Interviewer: What surface of the target does the binder cover?

Designer: An acidic helical stretch of a bacterial acyl carrier protein, along with the loops beside it. Exposed hydrophobic side chains sit there among aspartates and glutamates.

Interviewer: The target's sequence is: MSAVDAPASRLTPPVSERVRKIIASVIEVEIERVTDDAYLGVDLGADVLDQVELEVEIEDEFDVRFADDEFEIKRQTRVCDVIAQVQRKLAEGR

The starting design, a 64-residue minibinder, is: QTIEEILLIQVERALEIAKTMSLIEARRIMIQEFREFYKENGINAYDFEDPFLKVMKEVKKLSQ

In silico complex, binder last:
């Protein structure tokens, strides 16, 4: 009953939307450019500083801590890859 | 000053900052300082083998 935050859960945006907004904010691109298939590097222009900042902001947003090599952003990383990493971490850490 | 020397100073700075604020905030401060440093010195921030990544991994370890 009270242990289930169902009303708050329904009002919380999906993980994918929250991740997309973080990506847009960190890289400083319009949210409409942050599509699932967009590459963070070649399509959105993410640099190495953005990679670290994304990790920090995602950890803060979702209250998680990625272990070494658990969160990986490379030149060929896509938006959907980032979302999948976050979703996997949340399912793992419940 | 070499990039390596500046990176070592940033690790030491992060240690001091983490004594008085969260490691999340320390990492945010370091990122901002490095953005300005890279910009002012014309350093290419698109090399994903950049030693900055290793330094930030070391800073993250300071919390555990």

How do they meet?

Designer: The binder's second and third helices cover the target's V48, L49, V52 and V56, while its arginines and a lysine pair with the surrounding acids. All structures and outcomes here are model predictions, untested by experiment. Each variant is made from the best design so far, called the reference, and compared with it.

Interviewer: How does D47L+K60L+S63D stack up against the reference on predicted binding?

Designer: Far behind, with no reliable pose. In the reference, binder K60 forms salt bridges with target E55 and E59 and hydrogen-bonds to the F66 backbone, which leucine cannot do. Binder S63 hydrogen-bonds to target R65, while binder D47 only grazes target V48. Losing the lysine is a plausible cause, but the edits aren't separated.

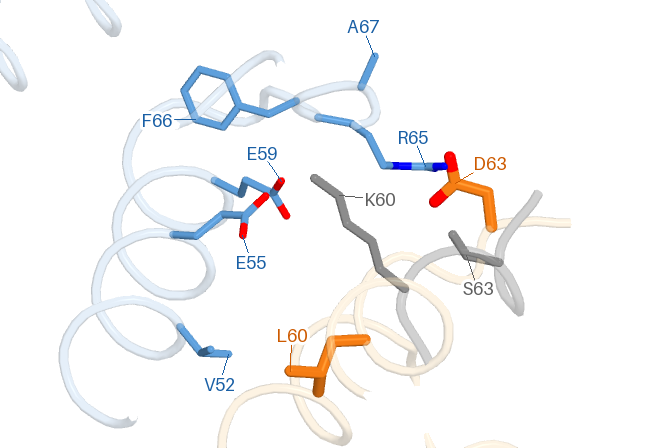
K60L and S63D laid onto the reference pose near target E55, E59, R65 and F66, with old side chains gray, new ones orange and target residues blue. These views use one predicted model apiece and draw its polar contacts as dashes; the text goes by what most predictions agree on, which may be fewer bonds.

Interviewer: Is L8A expected to bind worse?

Designer: No, better, so it becomes the reference. Position 8, in the binder's first helix, has no lasting target contact as either residue, and binder S63 loses its hydrogen bond to target R65. The contacts don't explain the gain.

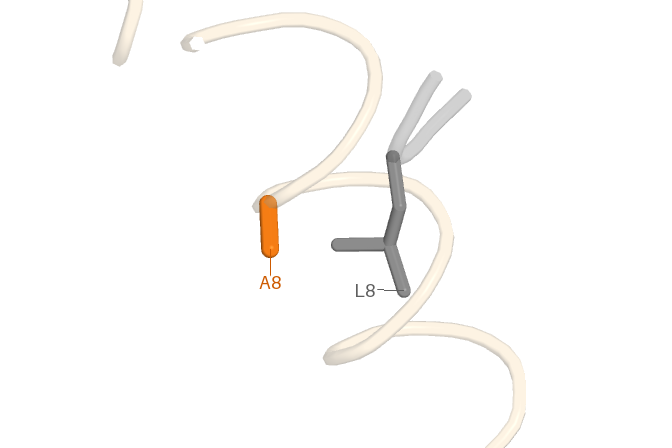
L8A, with the old binder laid onto the new pose and no target residue close enough to draw.

Interviewer: Pick the word for I24N's predicted binding: stronger or weaker?

Designer: Neither; about equal, so it isn't kept. In the second helix, isoleucine rests against target D60. Asparagine also touches V56 and hydrogen-bonds to E59 and D60, suiting that polar edge. But binder Y38 loses contact with target L49, which may offset the gain.

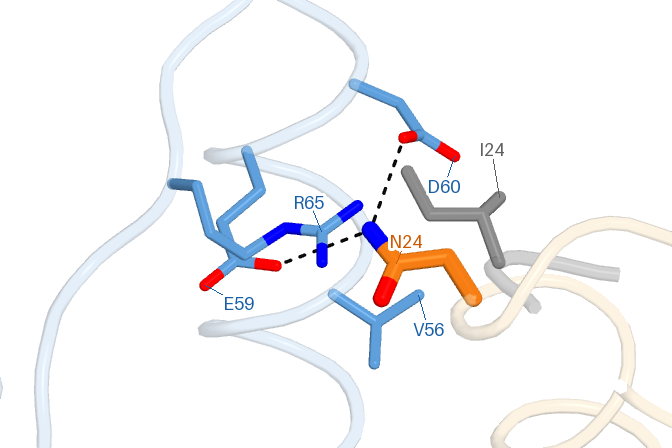
I24N beside target V56, E59 and D60.

Interviewer: Where do the predictions put I31V+A45R+K60F?

Designer: Far behind the reference, without a dependable pose. Binder I31 normally lies against target V52 and E53, and valine has less reach. Arginine could crowd the place where binder A45 meets target D47 and L49. Phenylalanine cannot replace K60's salt bridge to target E55. Any of these could contribute.

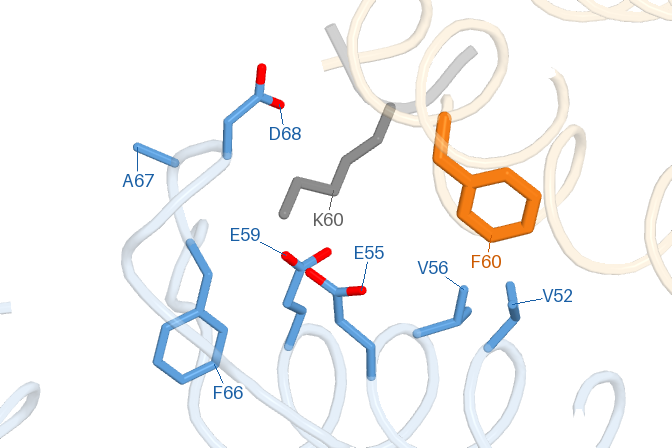
K60F laid onto the reference pose near target E55, F66 and A67.

Interviewer: Should we expect R27K+R28Y+F34W to bind worse?

Designer: Yes, far worse, and its placement is uncertain. In the reference, binder R27 pairs with target E59, and R28 with E57 and D60. Lysine keeps one positive charge, but tyrosine drops the other. Tryptophan also adds bulk where binder F34 brushes target L49, so the blame can't be assigned.

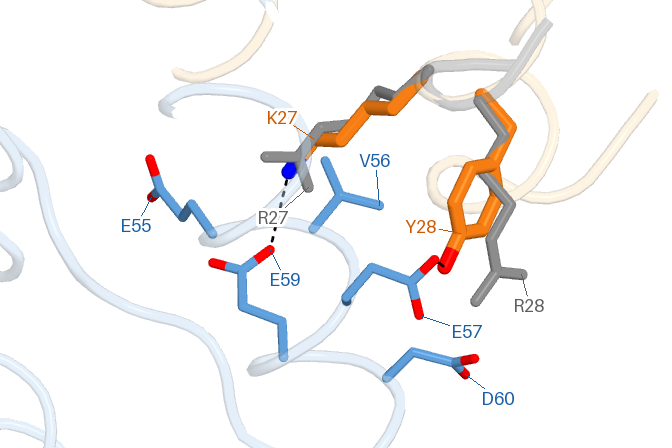
R27K and R28Y facing target E57, E59 and D60.

Interviewer: Is I31H stronger or weaker in the model?

Designer: Much weaker, with no trustworthy pose. Isoleucine fits against target V52 and E53, and this lone edit suggests that a flat, polar ring is a poor substitute at the middle of the interface.

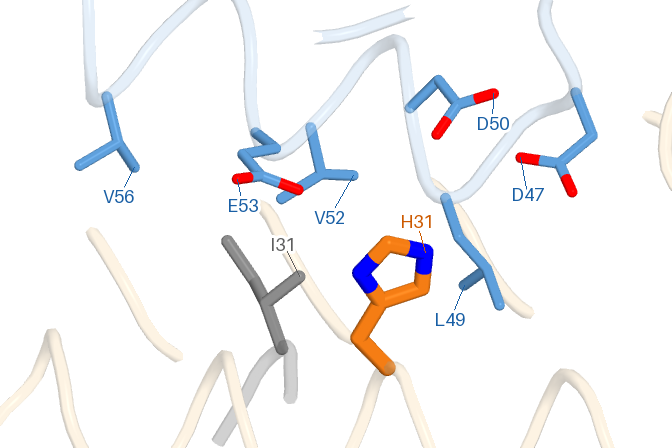
I31H near target V52 and E53.

Interviewer: How does M30I+V59I compare on predicted binding?

Designer: It comes out ahead and becomes the reference. Neither position holds a target contact before or after. Elsewhere, binder R35 gains a salt bridge to target D47, and binder Y46 and K60 reach target R75 and R65 respectively, though binder A45 leaves target D47. Altered packing between the binder's helices may be responsible.

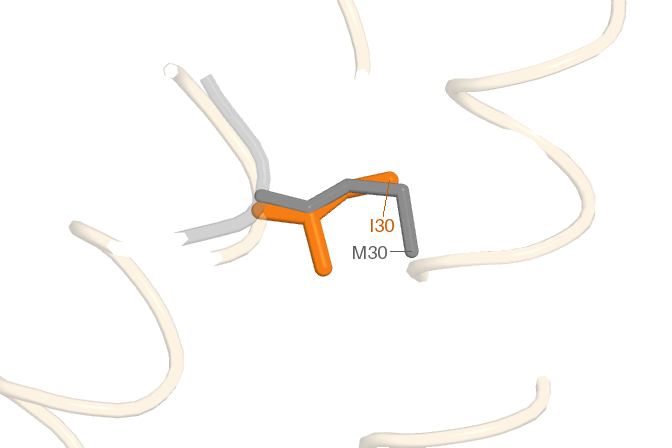
M30I, with no target residue close enough to draw.

Interviewer: Is Y46E predicted to bind worse?

Designer: No, about equally, and the reference stays. This third-helix tyrosine touches target D47, V48 and R75 and hydrogen-bonds to Q51 and the A46 backbone. Glutamate keeps only the V48 contact, but adds a hydrogen bond to that residue's backbone. The ring seems dispensable.

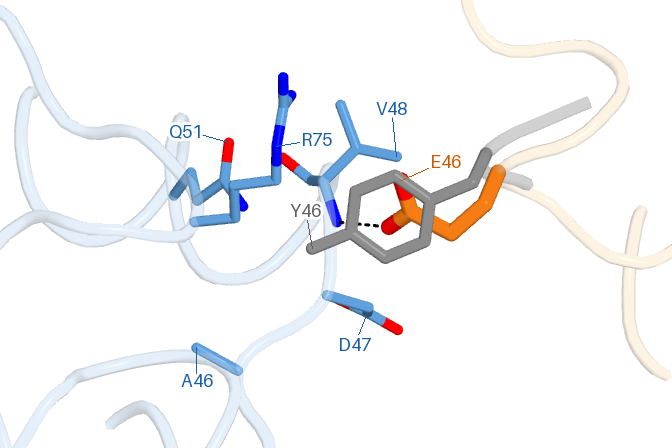
Y46E near target D47, V48, Q51 and R75.

Interviewer: Stronger or weaker for I31W, by prediction?

Designer: Much weaker, and no convincing pose emerges. Tryptophan is hydrophobic but probably too large for isoleucine's space against target V52 and E53. Together with the histidine result, that suggests shape matters here.

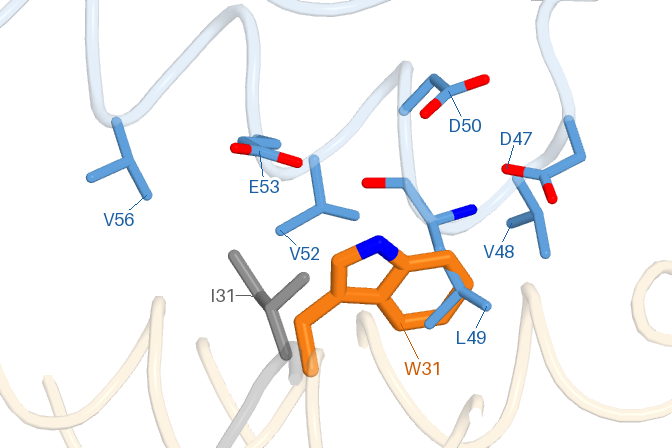
I31W laid onto the reference pose near target V52 and E53.

Interviewer: How does K61N stack up in the model?

Designer: Roughly level, so it isn't adopted. Lysine and asparagine both just skim target D68 from the third helix, so the charge apparently contributes little.

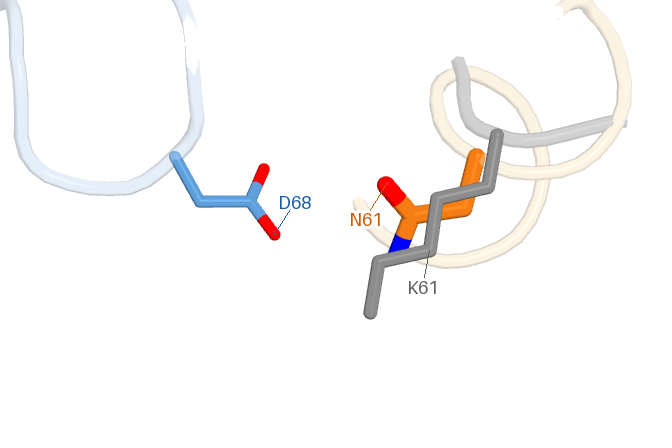
K61N near target D68.

Interviewer: Is A45N expected to bind worse?

Designer: Yes, worse. Alanine now lightly touches target V48 and L49, while asparagine holds no contact. Binder Y46 loses target A46 and R75, and binder E49 loses target V48, despite new contacts from binder F48 and K57. A larger, polar side chain may shift this end of the helix.

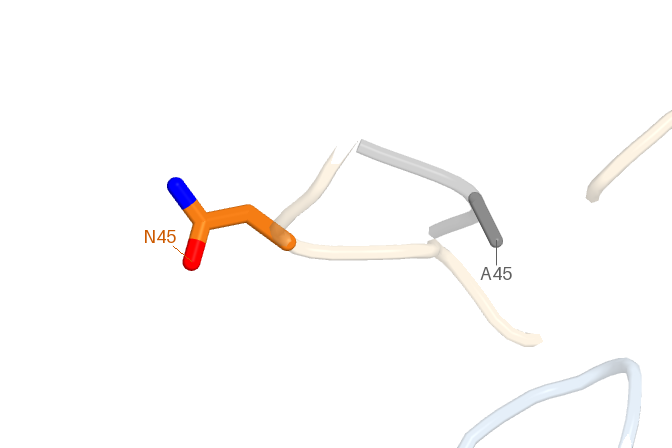
A45N, with the old binder laid onto the new pose and no target residue close enough to draw.

Interviewer: Which word fits the prediction for R28G+K61Y, stronger or weaker?

Designer: Weaker. Glycine gives up the salt bridges to target E57 and D60, and binder I24 also loses target D60. Tyrosine gains a hydrogen bond to target D68, which apparently cannot make up for the lost arginine and glycine's tendency to loosen helices.

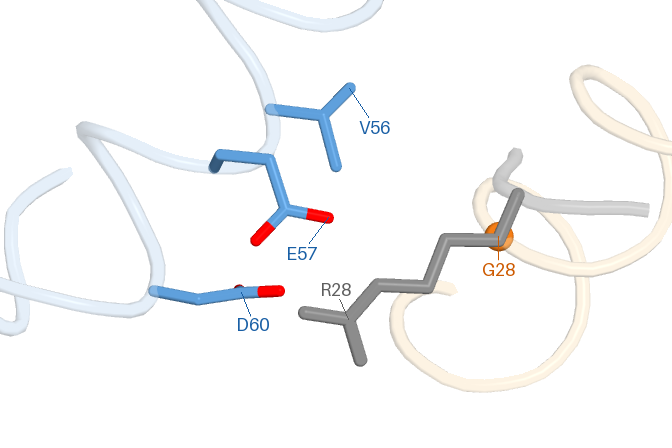
R28G beside target V56, E57 and D60.

Interviewer: Where does Y38F+E49M land on computed binding?

Designer: Behind the reference. Binder position 38 still touches target L49, and binder position 49 still touches target V48, but binder L53 loses V48. Making these positions more hydrophobic doesn't help, and the contacts don't show which edit costs more.

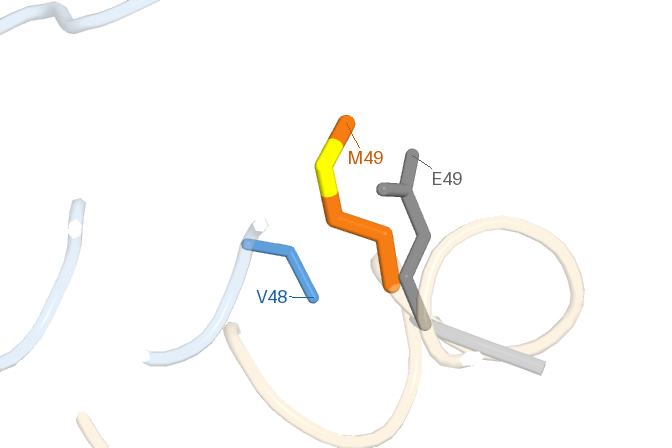
E49M beside target V48.

Interviewer: Is I24N+Y46E+E49A predicted to bind worse?

Designer: No, far better, and it becomes the reference. Binder N24 adds hydrogen bonds to target E59 and D60. Binder E46 trades the tyrosine's hydrogen bonds for one to the target's V48 backbone, despite sitting near the like-charged D47. Binder A49 keeps the V48 contact while shedding a negative charge. Elsewhere, binder R27 gains a salt bridge to target E55, though R35 and K60 lose theirs to target D47 and E59 respectively.

I24N and Y46E were each about neutral alone, so the gain could come from E49A or from the combination.

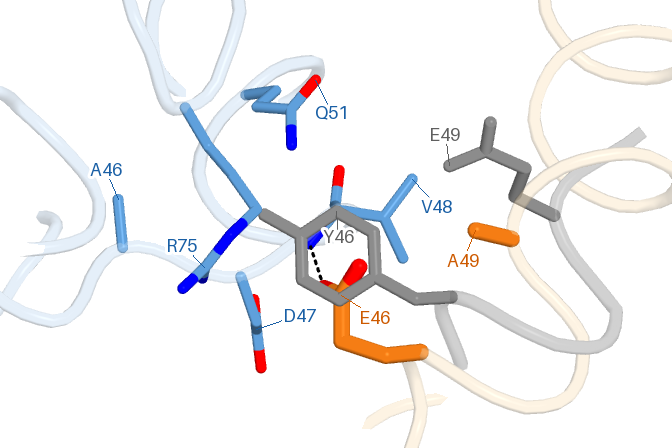
Y46E and E49A near target D47 and V48.

Interviewer: Does the model call E46D+A49L+Q64L stronger or weaker?

Designer: Much weaker. The shorter aspartate loses the backbone hydrogen bond and hardly reaches target V48. Leucine at 49 still touches V48, while leucine at the binder's tip loses glutamine's faint contact with target F66, A67 and D68. Reach at 46 or crowding at 49 may matter, but neither is isolated.

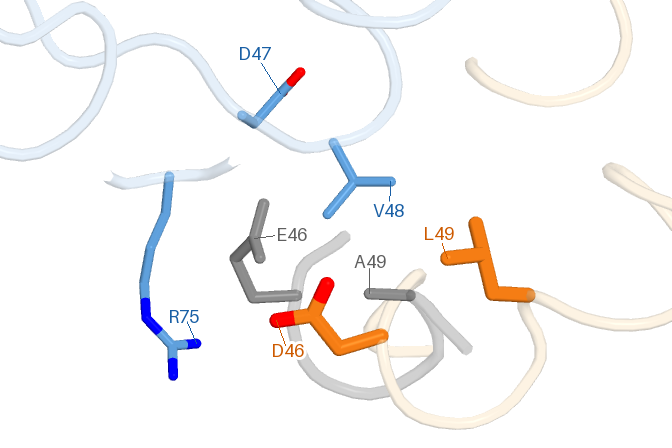
E46D and A49L near target D47 and V48.

Interviewer: How does F34L measure up on predicted binding?

Designer: Roughly level, so the reference stands. Both side chains only graze target L49. Binder R35 regains its salt bridge to target D47, while binder K60 sits less snugly against target E55.

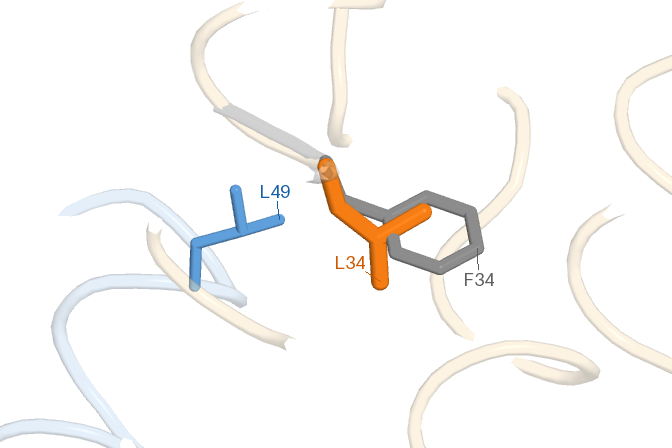
F34L near target L49.

Interviewer: Would Q1P+I17L+R27K be expected to bind worse?

Designer: Yes, worse. Binder positions 1 and 17 have no lasting target contact either way. Lysine at 27 still touches target V56 but loses arginine's salt bridges to E55 and E59. That is the likeliest cause, since arginine's broad charged group can span neighboring acids more easily.

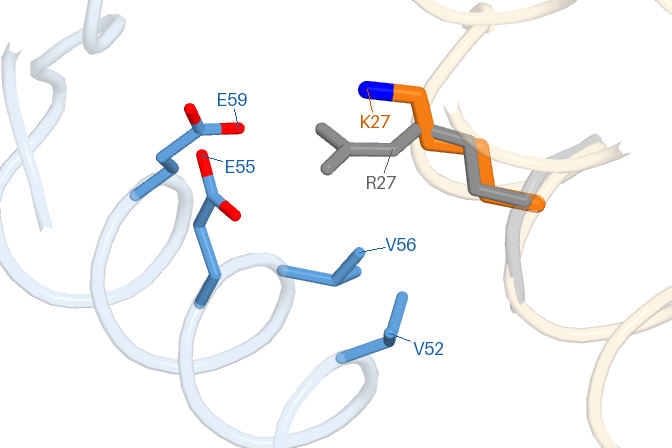
R27K near target E55, V56 and E59.

Interviewer: Stronger or weaker for P51A, as modelled?

Designer: Weaker. Neither residue holds a target contact, yet binder A45 slips off target L49, and binder K60 packs less closely with target E55. Proline may help set the third helix's shape.

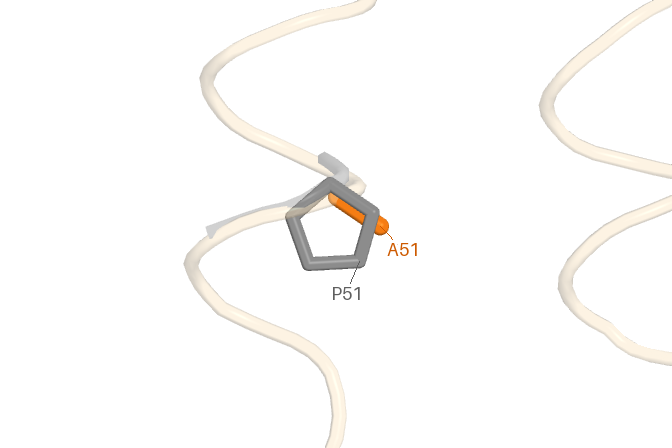
P51A, with no target residue close enough to draw.

Interviewer: Which design is best overall?

Designer: The one carrying L8A+I24N+M30I+Y46E+E49A+V59I. It has a confident modelled interface and is predicted to bind far better than the start.

Its sequence is: QTIEEILAIQVERALEIAKTMSLNEARRIIIQEFREFYKENGINAEDFADPFLKVMKEIKKLSQ

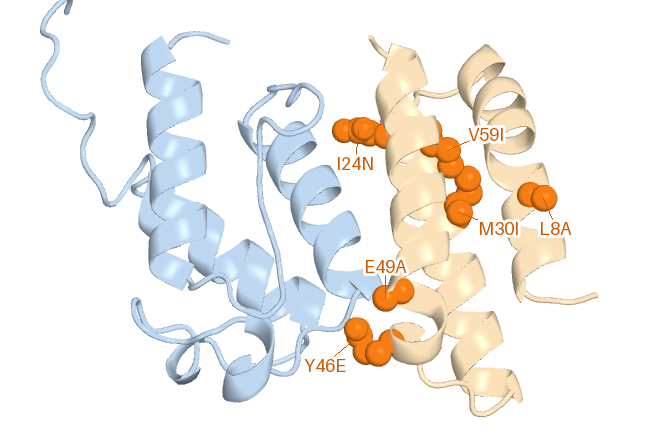
The final complex, with the target pale blue, the binder pale orange and side chains changed from the start shown as orange spheres.

Interviewer: What does this target want from a binder?

Designer: The predictions favor a close-fitting hydrophobic center, with binder I31, Y38, F52, L53 and M56 covering target V48, L49 and V52. Around it they favor positive side chains, binder R27, R28, R35 and K60, meeting the target's acids from D50 to D60. At the edges, they favor binder N24 and E46 as hydrogen-bond partners in combination with a small A49, and they favor keeping A45 and P51.

They disfavor rings at binder position 31 and asparagine at 45. Variants that replace R27, R28 or K60, or put a long hydrophobic side chain at 49, also fare worse, though each carries other edits too.